Mutations in a minibinder designed against a bacterial STAS/SEC14 domain-containing protein

The target was a bacterial STAS/SEC14 domain-containing protein, possibly represented here by a single domain. Its binding site was a largely hydrophobic helical surface, bordered by polar side chains and loops.

Target sequence: MTNTTPDQLNDKKTTTTLETDLGTFYITGGILMLEAKEDTFISFKTGLPTLLKLSQIMGTRPVVYISHRINSYSVDPTDYKILEKIPTLKGIAVVNTNPNGIQSAKLEKIFFKKPFKIFTDLEIARKWATTLLES

Starting sequence of the 93-residue minibinder: LSYKQKARKVKRRLKRAIRRERRKYANKNSKDLDALAKQLETLADLAFEAFFGDDDDDDDDDDDDDGDEENYKQYLEYVKKFLKVVKESFAKQ

A model of the two together, with the target as the first chain:
Amino acid sequence: MTNTTPDQLNDKKTTTTLETDLGTFYITGGILMLEAKEDTFISFKTGLPTLLKLSQIMGTRPVVYISHRINSYSVDPTDYKILEKIPTLKGIAVVNTNPNGIQSAKLEKIFFKKPFKIFTDLEIARKWATTLLES
Amino acid sequence: LSYKQKARKVKRRLKRAIRRERRKYANKNSKDLDALAKQLETLADLAFEAFFGDDDDDDDDDDDDDGDEENYKQYLEYVKKFLKVVKESFAKQ
Repeated sequence: MTNTTPDQLNDKKTTTTLETDLGTFYITGGILMLEAKEDTFISFKTGLPTLLKLSQIMGTRPVVYISHRINSYSVDPTDYKILEKIPTLKGIAVVNTNPNGIQSAKLEKIFFKKPFKIFTDLEIARKWATTLLES
Repeated sequence: LSYKQKARKVKRRLKRAIRRERRKYANKNSKDLDALAKQLETLADLAFEAFFGDDDDDDDDDDDDDGDEENYKQYLEYVKKFLKVVKESFAKQ
């Protein structure tokens, strides 16, 4: 019986996990962090079922998406023009330590008109996301 | 009708279903439910765009053969899942 208040989704310190076809989402407050599976192609179309589930969980709550790129995968950068139209999405952080991955993320940034920032350190990215959600 | 035009009709029906579902939970001063409905309608528009491209800036729709039948069938399967999420999202409120 899940009649208790869903405090876990509102608690800044509590992390909920969601397993998806794309990989594992870690949800902490308004921060949605994805660690995608190796060799996954991520596009808006292939991500639509996941997006619906996240929307159901988050409702109209403002969110920041963190792509924690610990594995090799592909992203279609033209999809960022669609993502920027999602009203509750306040920004995107990319965390990657691979130099080629960092260069790829810089090209992706060109397609996204909301805040988009590239980091090599996950905890710095989380602090940035928290600041953006509070603004 | 092209597959894009057929899908446009499906999108309209999906958006009407969202508004109909909102009305089932009519609490006439509930800004949260209105915001939820608007978000779901936006996602319906964006899902259509993902499958068939942007439909409001383009003069090419008299020869729109972007839609193959398989893409359209995938869109229909997505819309079925979308409708389930719509119903569950409003019922959760």

All structures and binding outcomes described here were computed, not measured. A script chose the mutations and applied them to the parent sequence, meaning the best design up to that point.

The starting binder engaged the target through its second and third helices. On helix 2, L46 lay against target F44, I82, K85 and I86, while A47, A50 and F51 together covered target F44, K45 and L48. On helix 3, Y78, F82 and V85 gathered around target L52, and binder E88 and K92 formed hydrogen bonds with target Q56.

With E to I at position 49, predicted binding held steady. The glutamate, on helix 2, had rested against target I82 and formed a salt bridge with target K85. Isoleucine kept the I82 contact without the charge pair, and binder A50 gained a contact with target K45. The salt bridge thus appeared replaceable, at least by this side chain. The parent sequence was retained.

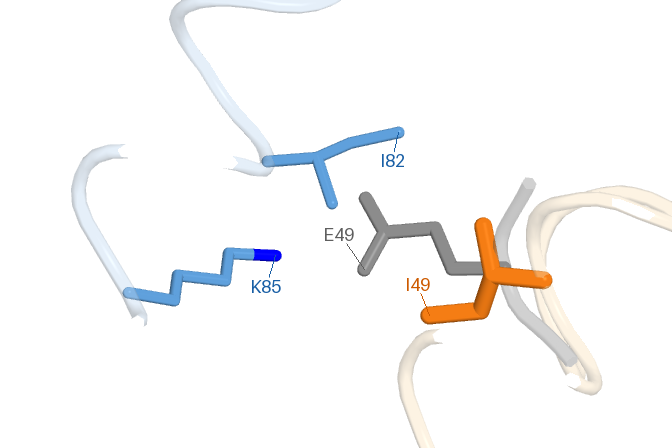
E to I at binder position 49, with the old side chain in gray, the new one in orange and target I82 and K85 in blue. Only one of the repeated predictions is pictured each time, with dashes for its possible hydrogen bonds; the text counts only contacts that most of the models share.

Given L to M at position 36, the design was expected to fall far short of the parent sequence in binding. Both side chains only grazed target T60 from helix 2, so the contacts did not explain the loss.

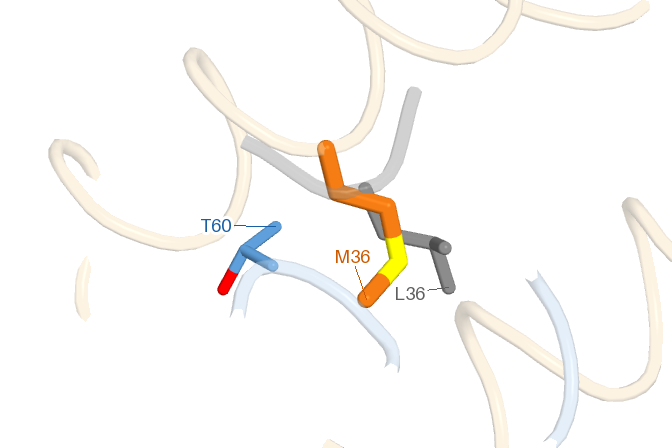
L to M at binder position 36, shown with target T60.

In the design combining A to L at position 47 with K to Y at position 92, the modelled interaction was greatly weakened. Binder A47 had sat against target L48, and binder K92 had donated a hydrogen bond to the backbone of target Q56. The mutant could not be placed reliably on the target, leaving its contacts unknown. Crowding by leucine and loss of the lysine's bond were both plausible causes, but they could not be separated.

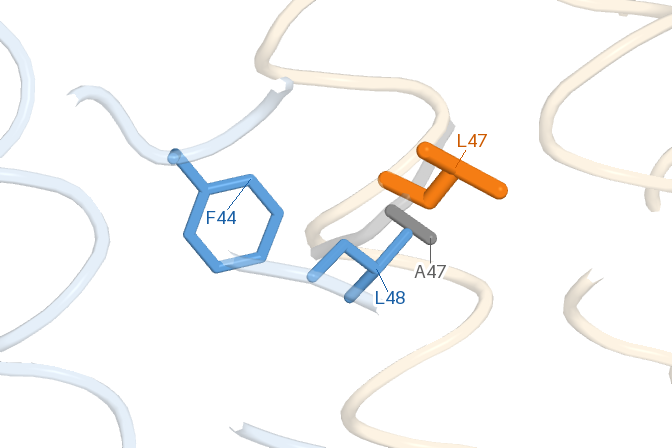
A to L at binder position 47, shown with target F44 and L48.

Mutating A to Q at position 50 gave what was predicted to be a much worse binder. The alanine's methyl group had met target F44, whereas the glutamine design yielded no dependable bound structure. Helix 2 probably approached the target too closely here to admit a longer, polar side chain.

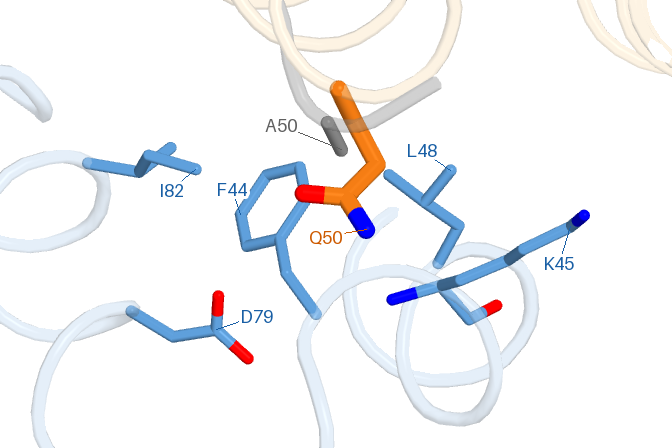
A to Q at binder position 50, shown with target F44, K45, L48, D79 and I82.

With E to L at position 49, computed binding dropped. Like isoleucine, leucine stayed in contact with target I82 and gave up the salt bridge to target K85. Since isoleucine had been tolerated, the missing charge pair could not be the whole explanation, and side-chain shape may have mattered too.

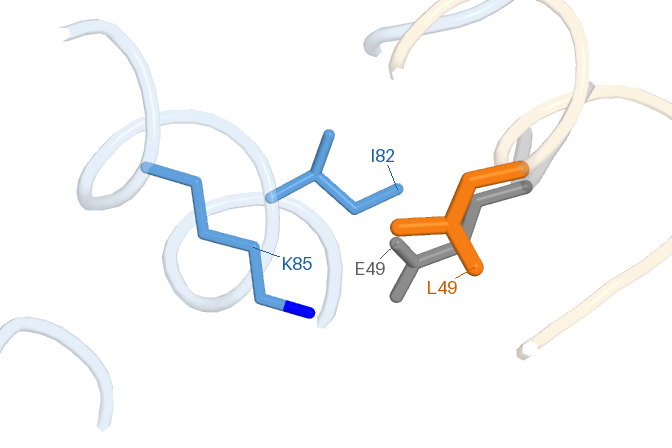
E to L at binder position 49, shown with target I82 and K85.

Given L to S at position 36, the design was expected to bind less well than the parent sequence. Serine, like leucine, had only marginal contact with target T60. Farther away, binder A50 picked up target K45, while binder K92 lost its hydrogen bond to the backbone of target Q56. Together with the methionine result, this suggested that L36 might help to support or position the binder's helices.

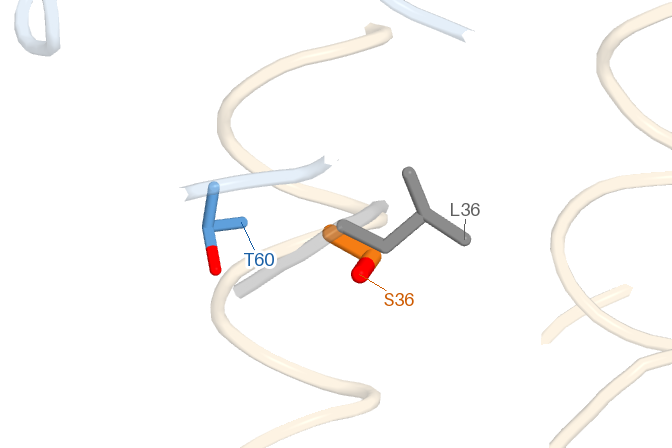
L to S at binder position 36, shown with target T60.

In the design carrying A to E at position 50, the predicted interaction was severely weakened. Where alanine had fitted against target F44, glutamate left the binding arrangement unresolved. Its charge might have been unwelcome near target D79, but neutral glutamine had fared similarly, making size or polarity the more likely shared cause.

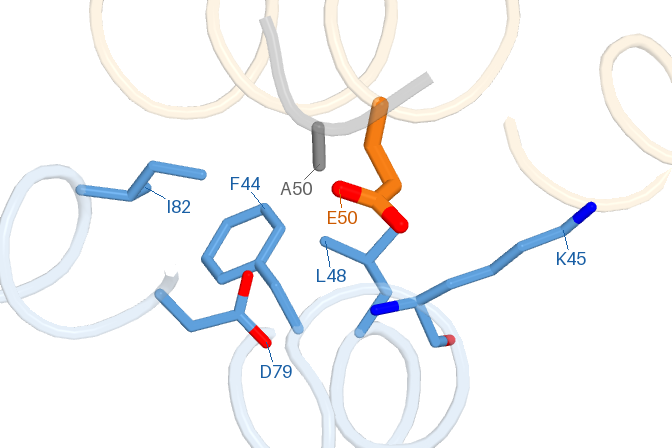
A to E at binder position 50, shown with target F44, K45, L48, D79 and I82.

Mutating A to F at position 47 produced a worse predicted binder. The ring kept alanine's contact with target L48 and extended to target L52. However, binder Y78 lost its contact with L52, and binder V85 lost its contact with target Q56. The added bulk on helix 2 seemed to compete for surface that helix 3 already covered.

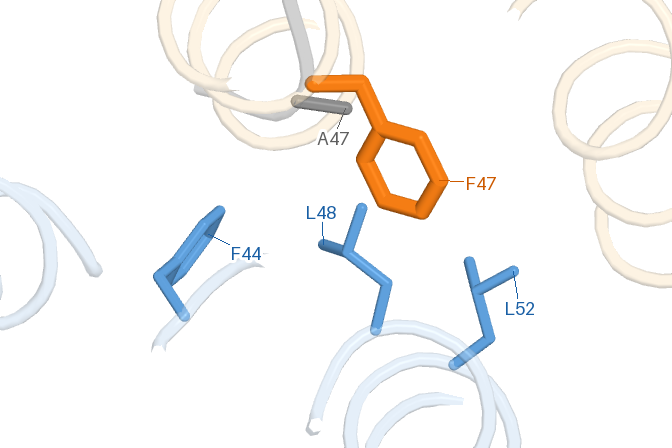
A to F at binder position 47, shown with target F44, L48 and L52.

With E to R at position 49, modelled binding fell sharply. Arginine still lay against target I82, but it put a positive charge where glutamate had paired with target K85. Repulsion from that lysine could explain why it fared worse than either uncharged replacement.

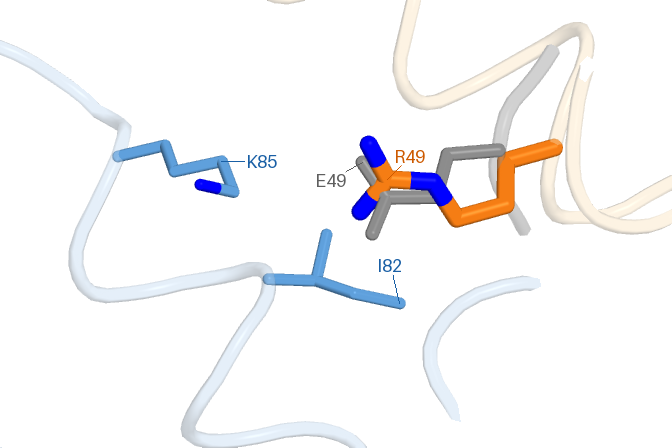
E to R at binder position 49, shown with target I82 and K85.

Given E to I at position 88, the design was expected to surpass the parent sequence in binding. On helix 3, glutamate's hydrogen bond to target Q56 gave way to nonpolar contact with the same residue. Glutamine has methylene groups that a hydrophobic neighbor can cover, and this may have been worth more than a hydrogen bond made in competition with water. This design became the parent sequence.

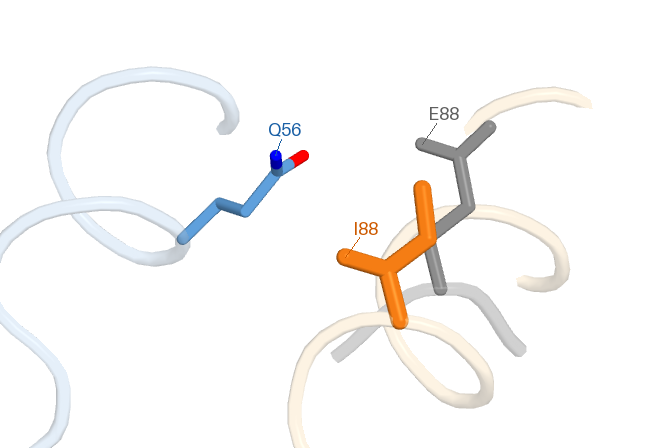
E to I at binder position 88, shown with target Q56.

In the design carrying F to L at position 51, the computed interaction was preserved. Leucine met target K45 and L48, as phenylalanine had, and binder Q74 gained a contact with K45. An aromatic ring therefore seemed unnecessary at this helix 2 position, although the mutation was not carried forward.

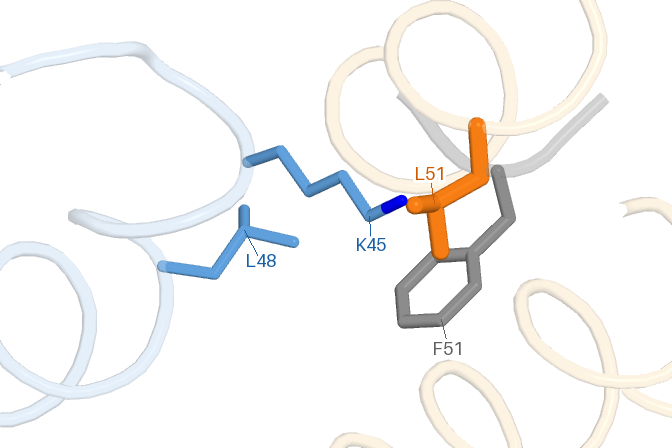
F to L at binder position 51, shown with target K45 and L48.

Mutating F to L at position 82 was predicted to give a poorer binder. Both side chains reached target L52 from helix 3, so no lost partner accounted for the difference. The larger ring may have filled the space beside that leucine more completely.

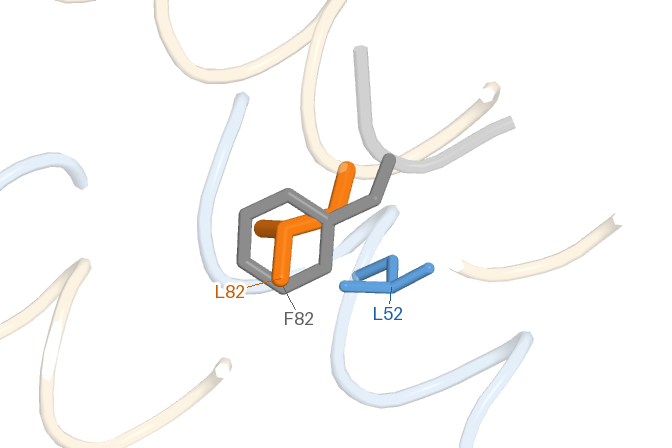
F to L at binder position 82, shown with target L52.

With L to F at position 43 and I to Q at position 88, predicted binding declined. On helix 2, phenylalanine kept leucine's contact with target L51 and added target S55 and I86. On helix 3, glutamine exchanged nonpolar contact with target Q56 for a hydrogen bond. The loss was consistent with the earlier preference for isoleucine over a polar residue at position 88, but a cost from the larger ring could not be excluded.

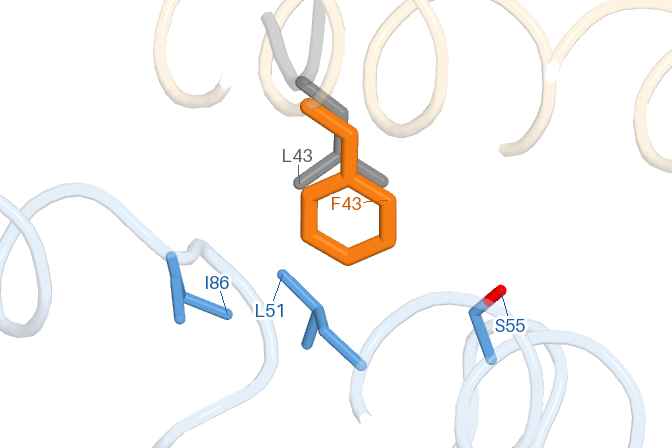
L to F at binder position 43, shown with target L51, S55 and I86.

Given Q to N at position 39 and V to L at position 85, the design was expected to bind far less well than the parent sequence. In that parent, binder Q39 formed a hydrogen bond with target T88, whereas the shorter asparagine only skimmed target loop residues G59, T60, P87 and T88. Leucine at binder position 85 kept valine's contact with target L52 but not with Q56, and binder L36 lost contact with target T60. Both helices gave up interactions, so neither mutation could be singled out.

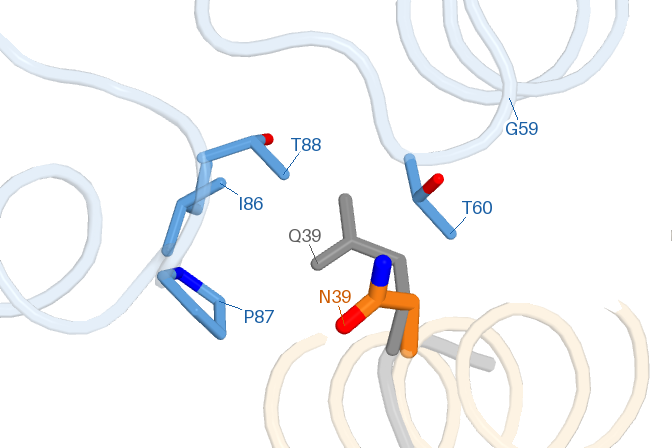
Q to N at binder position 39, shown with target G59, T60, I86, P87 and T88.

In the design combining E to L at position 69 with S to M at position 89, the modelled interaction was strengthened. Both positions lay on helix 3, but position 69 had no consistent target contact before or after. At position 89, serine had only brushed target Q56, while methionine settled against target S55 and Q56. Its long, flexible side chain offered the more direct explanation, although an indirect contribution from L69 remained possible. Both mutations joined I88 in the parent sequence.

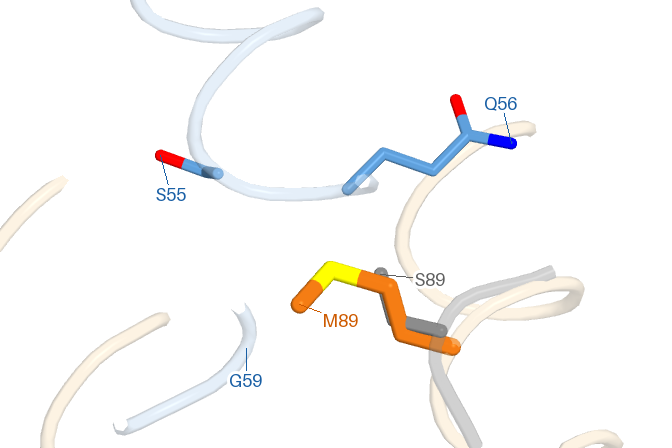
S to M at binder position 89, shown with target S55, Q56 and G59.

Mutating L to I at position 43 together with F to L at position 51 gave a weaker predicted binder. In this parent, binder L43 made only glancing contact with target L51, S55 and I86, and isoleucine no longer reached I86. Binder position 51 still met target K45 and L48, but binder A50 lost K45. The position 51 mutation had been neutral alone, which pointed tentatively to the beta-branched isoleucine or to the combination, though that comparison had used an earlier parent.

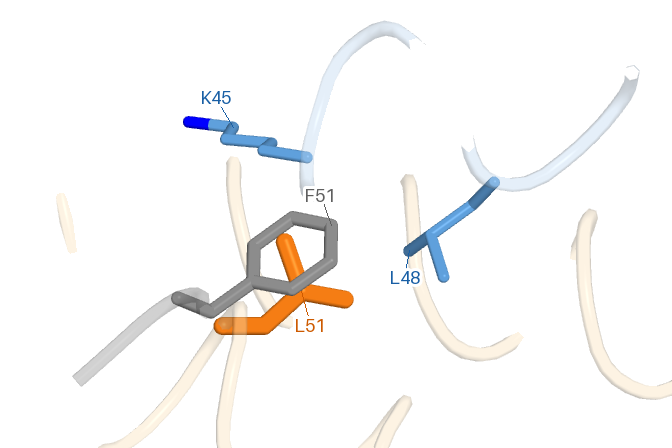
F to L at binder position 51, shown with target K45 and L48.

With E to K at position 77, computed binding was essentially unchanged. Neither residue made lasting contact with the target from this part of helix 3, which probably explained why a charge reversal was tolerated. The parent sequence kept its glutamate.

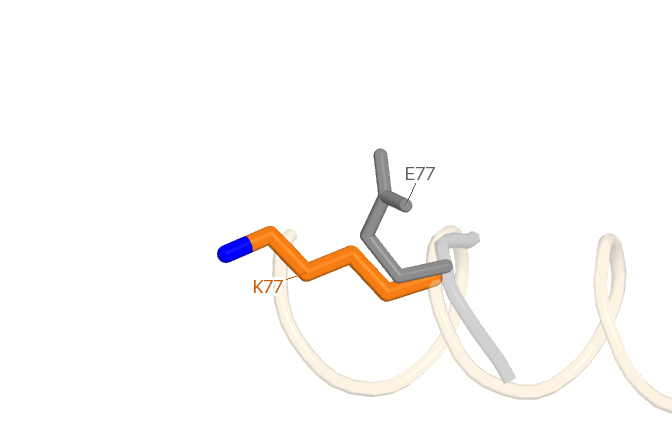
E to K at binder position 77, with no target residue near enough to be drawn.

Given M to F at position 89, the design was expected to trail the parent sequence in binding by a wide margin. Phenylalanine still contacted target S55 and Q56, but binder I88 lost target Q56, binder A50 lost target K45, and binder Y78 lost its hydrogen bond to the backbone of target L48. Such scattered losses suggested that the rigid ring shifted the binder where methionine had adapted to the surface.

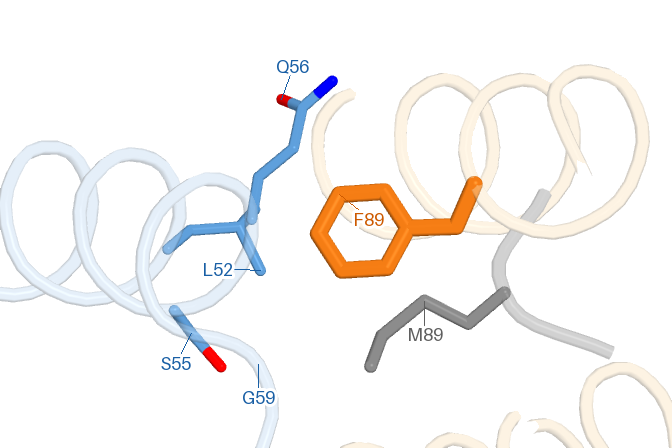
M to F at binder position 89, shown with target L52, S55, Q56 and G59.

The best design overall carried E to L at position 69, E to I at position 88 and S to M at position 89. It was predicted to bind far better than the starting design, and its interface was modelled with confidence.

Final sequence: LSYKQKARKVKRRLKRAIRRERRKYANKNSKDLDALAKQLETLADLAFEAFFGDDDDDDDDDDDDDGDLENYKQYLEYVKKFLKVVKIMFAKQ

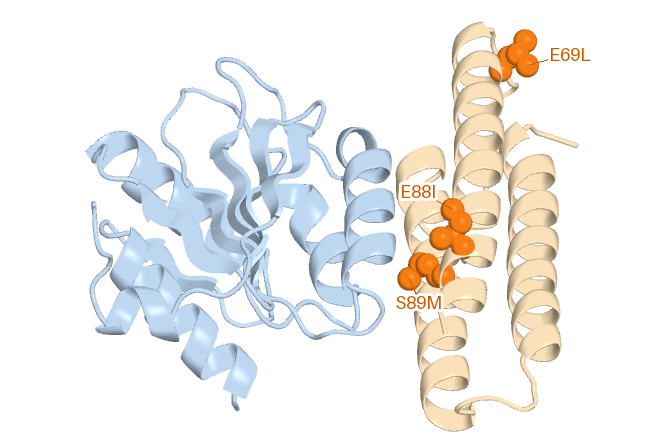
The whole final complex, with the target in pale blue, the binder in pale orange and the side chains that differ from the start as orange spheres.

Overall, the predictions favored a closely fitted hydrophobic face spanning two binder helices. On helix 2, this meant small alanines at positions 47 and 50 against target L48 and F44, with phenylalanine or possibly leucine at position 51. Binder L46, which was never varied, lay in the target patch formed by F44, I82, K85 and I86. On helix 3, binder Y78, F82 and V85 covered target L52, with phenylalanine preferred to leucine at position 82. Around target S55 and Q56, the favored side chains were nonpolar and nonaromatic, namely isoleucine at binder position 88 and methionine at 89, the latter introduced together with L69.

At the edges, the best design kept binder Q39 and K92 for hydrogen bonds to the target backbone and E49 opposite target K85, although isoleucine was tolerated at position 49. The predictions also favored retaining the binder's leucine at position 36 and, less certainly, at 43. They disfavored a positive charge at position 49, long polar side chains at 50, and bulky rings at 47 or 89, where fitting the larger residue came with the loss of contacts elsewhere in the interface.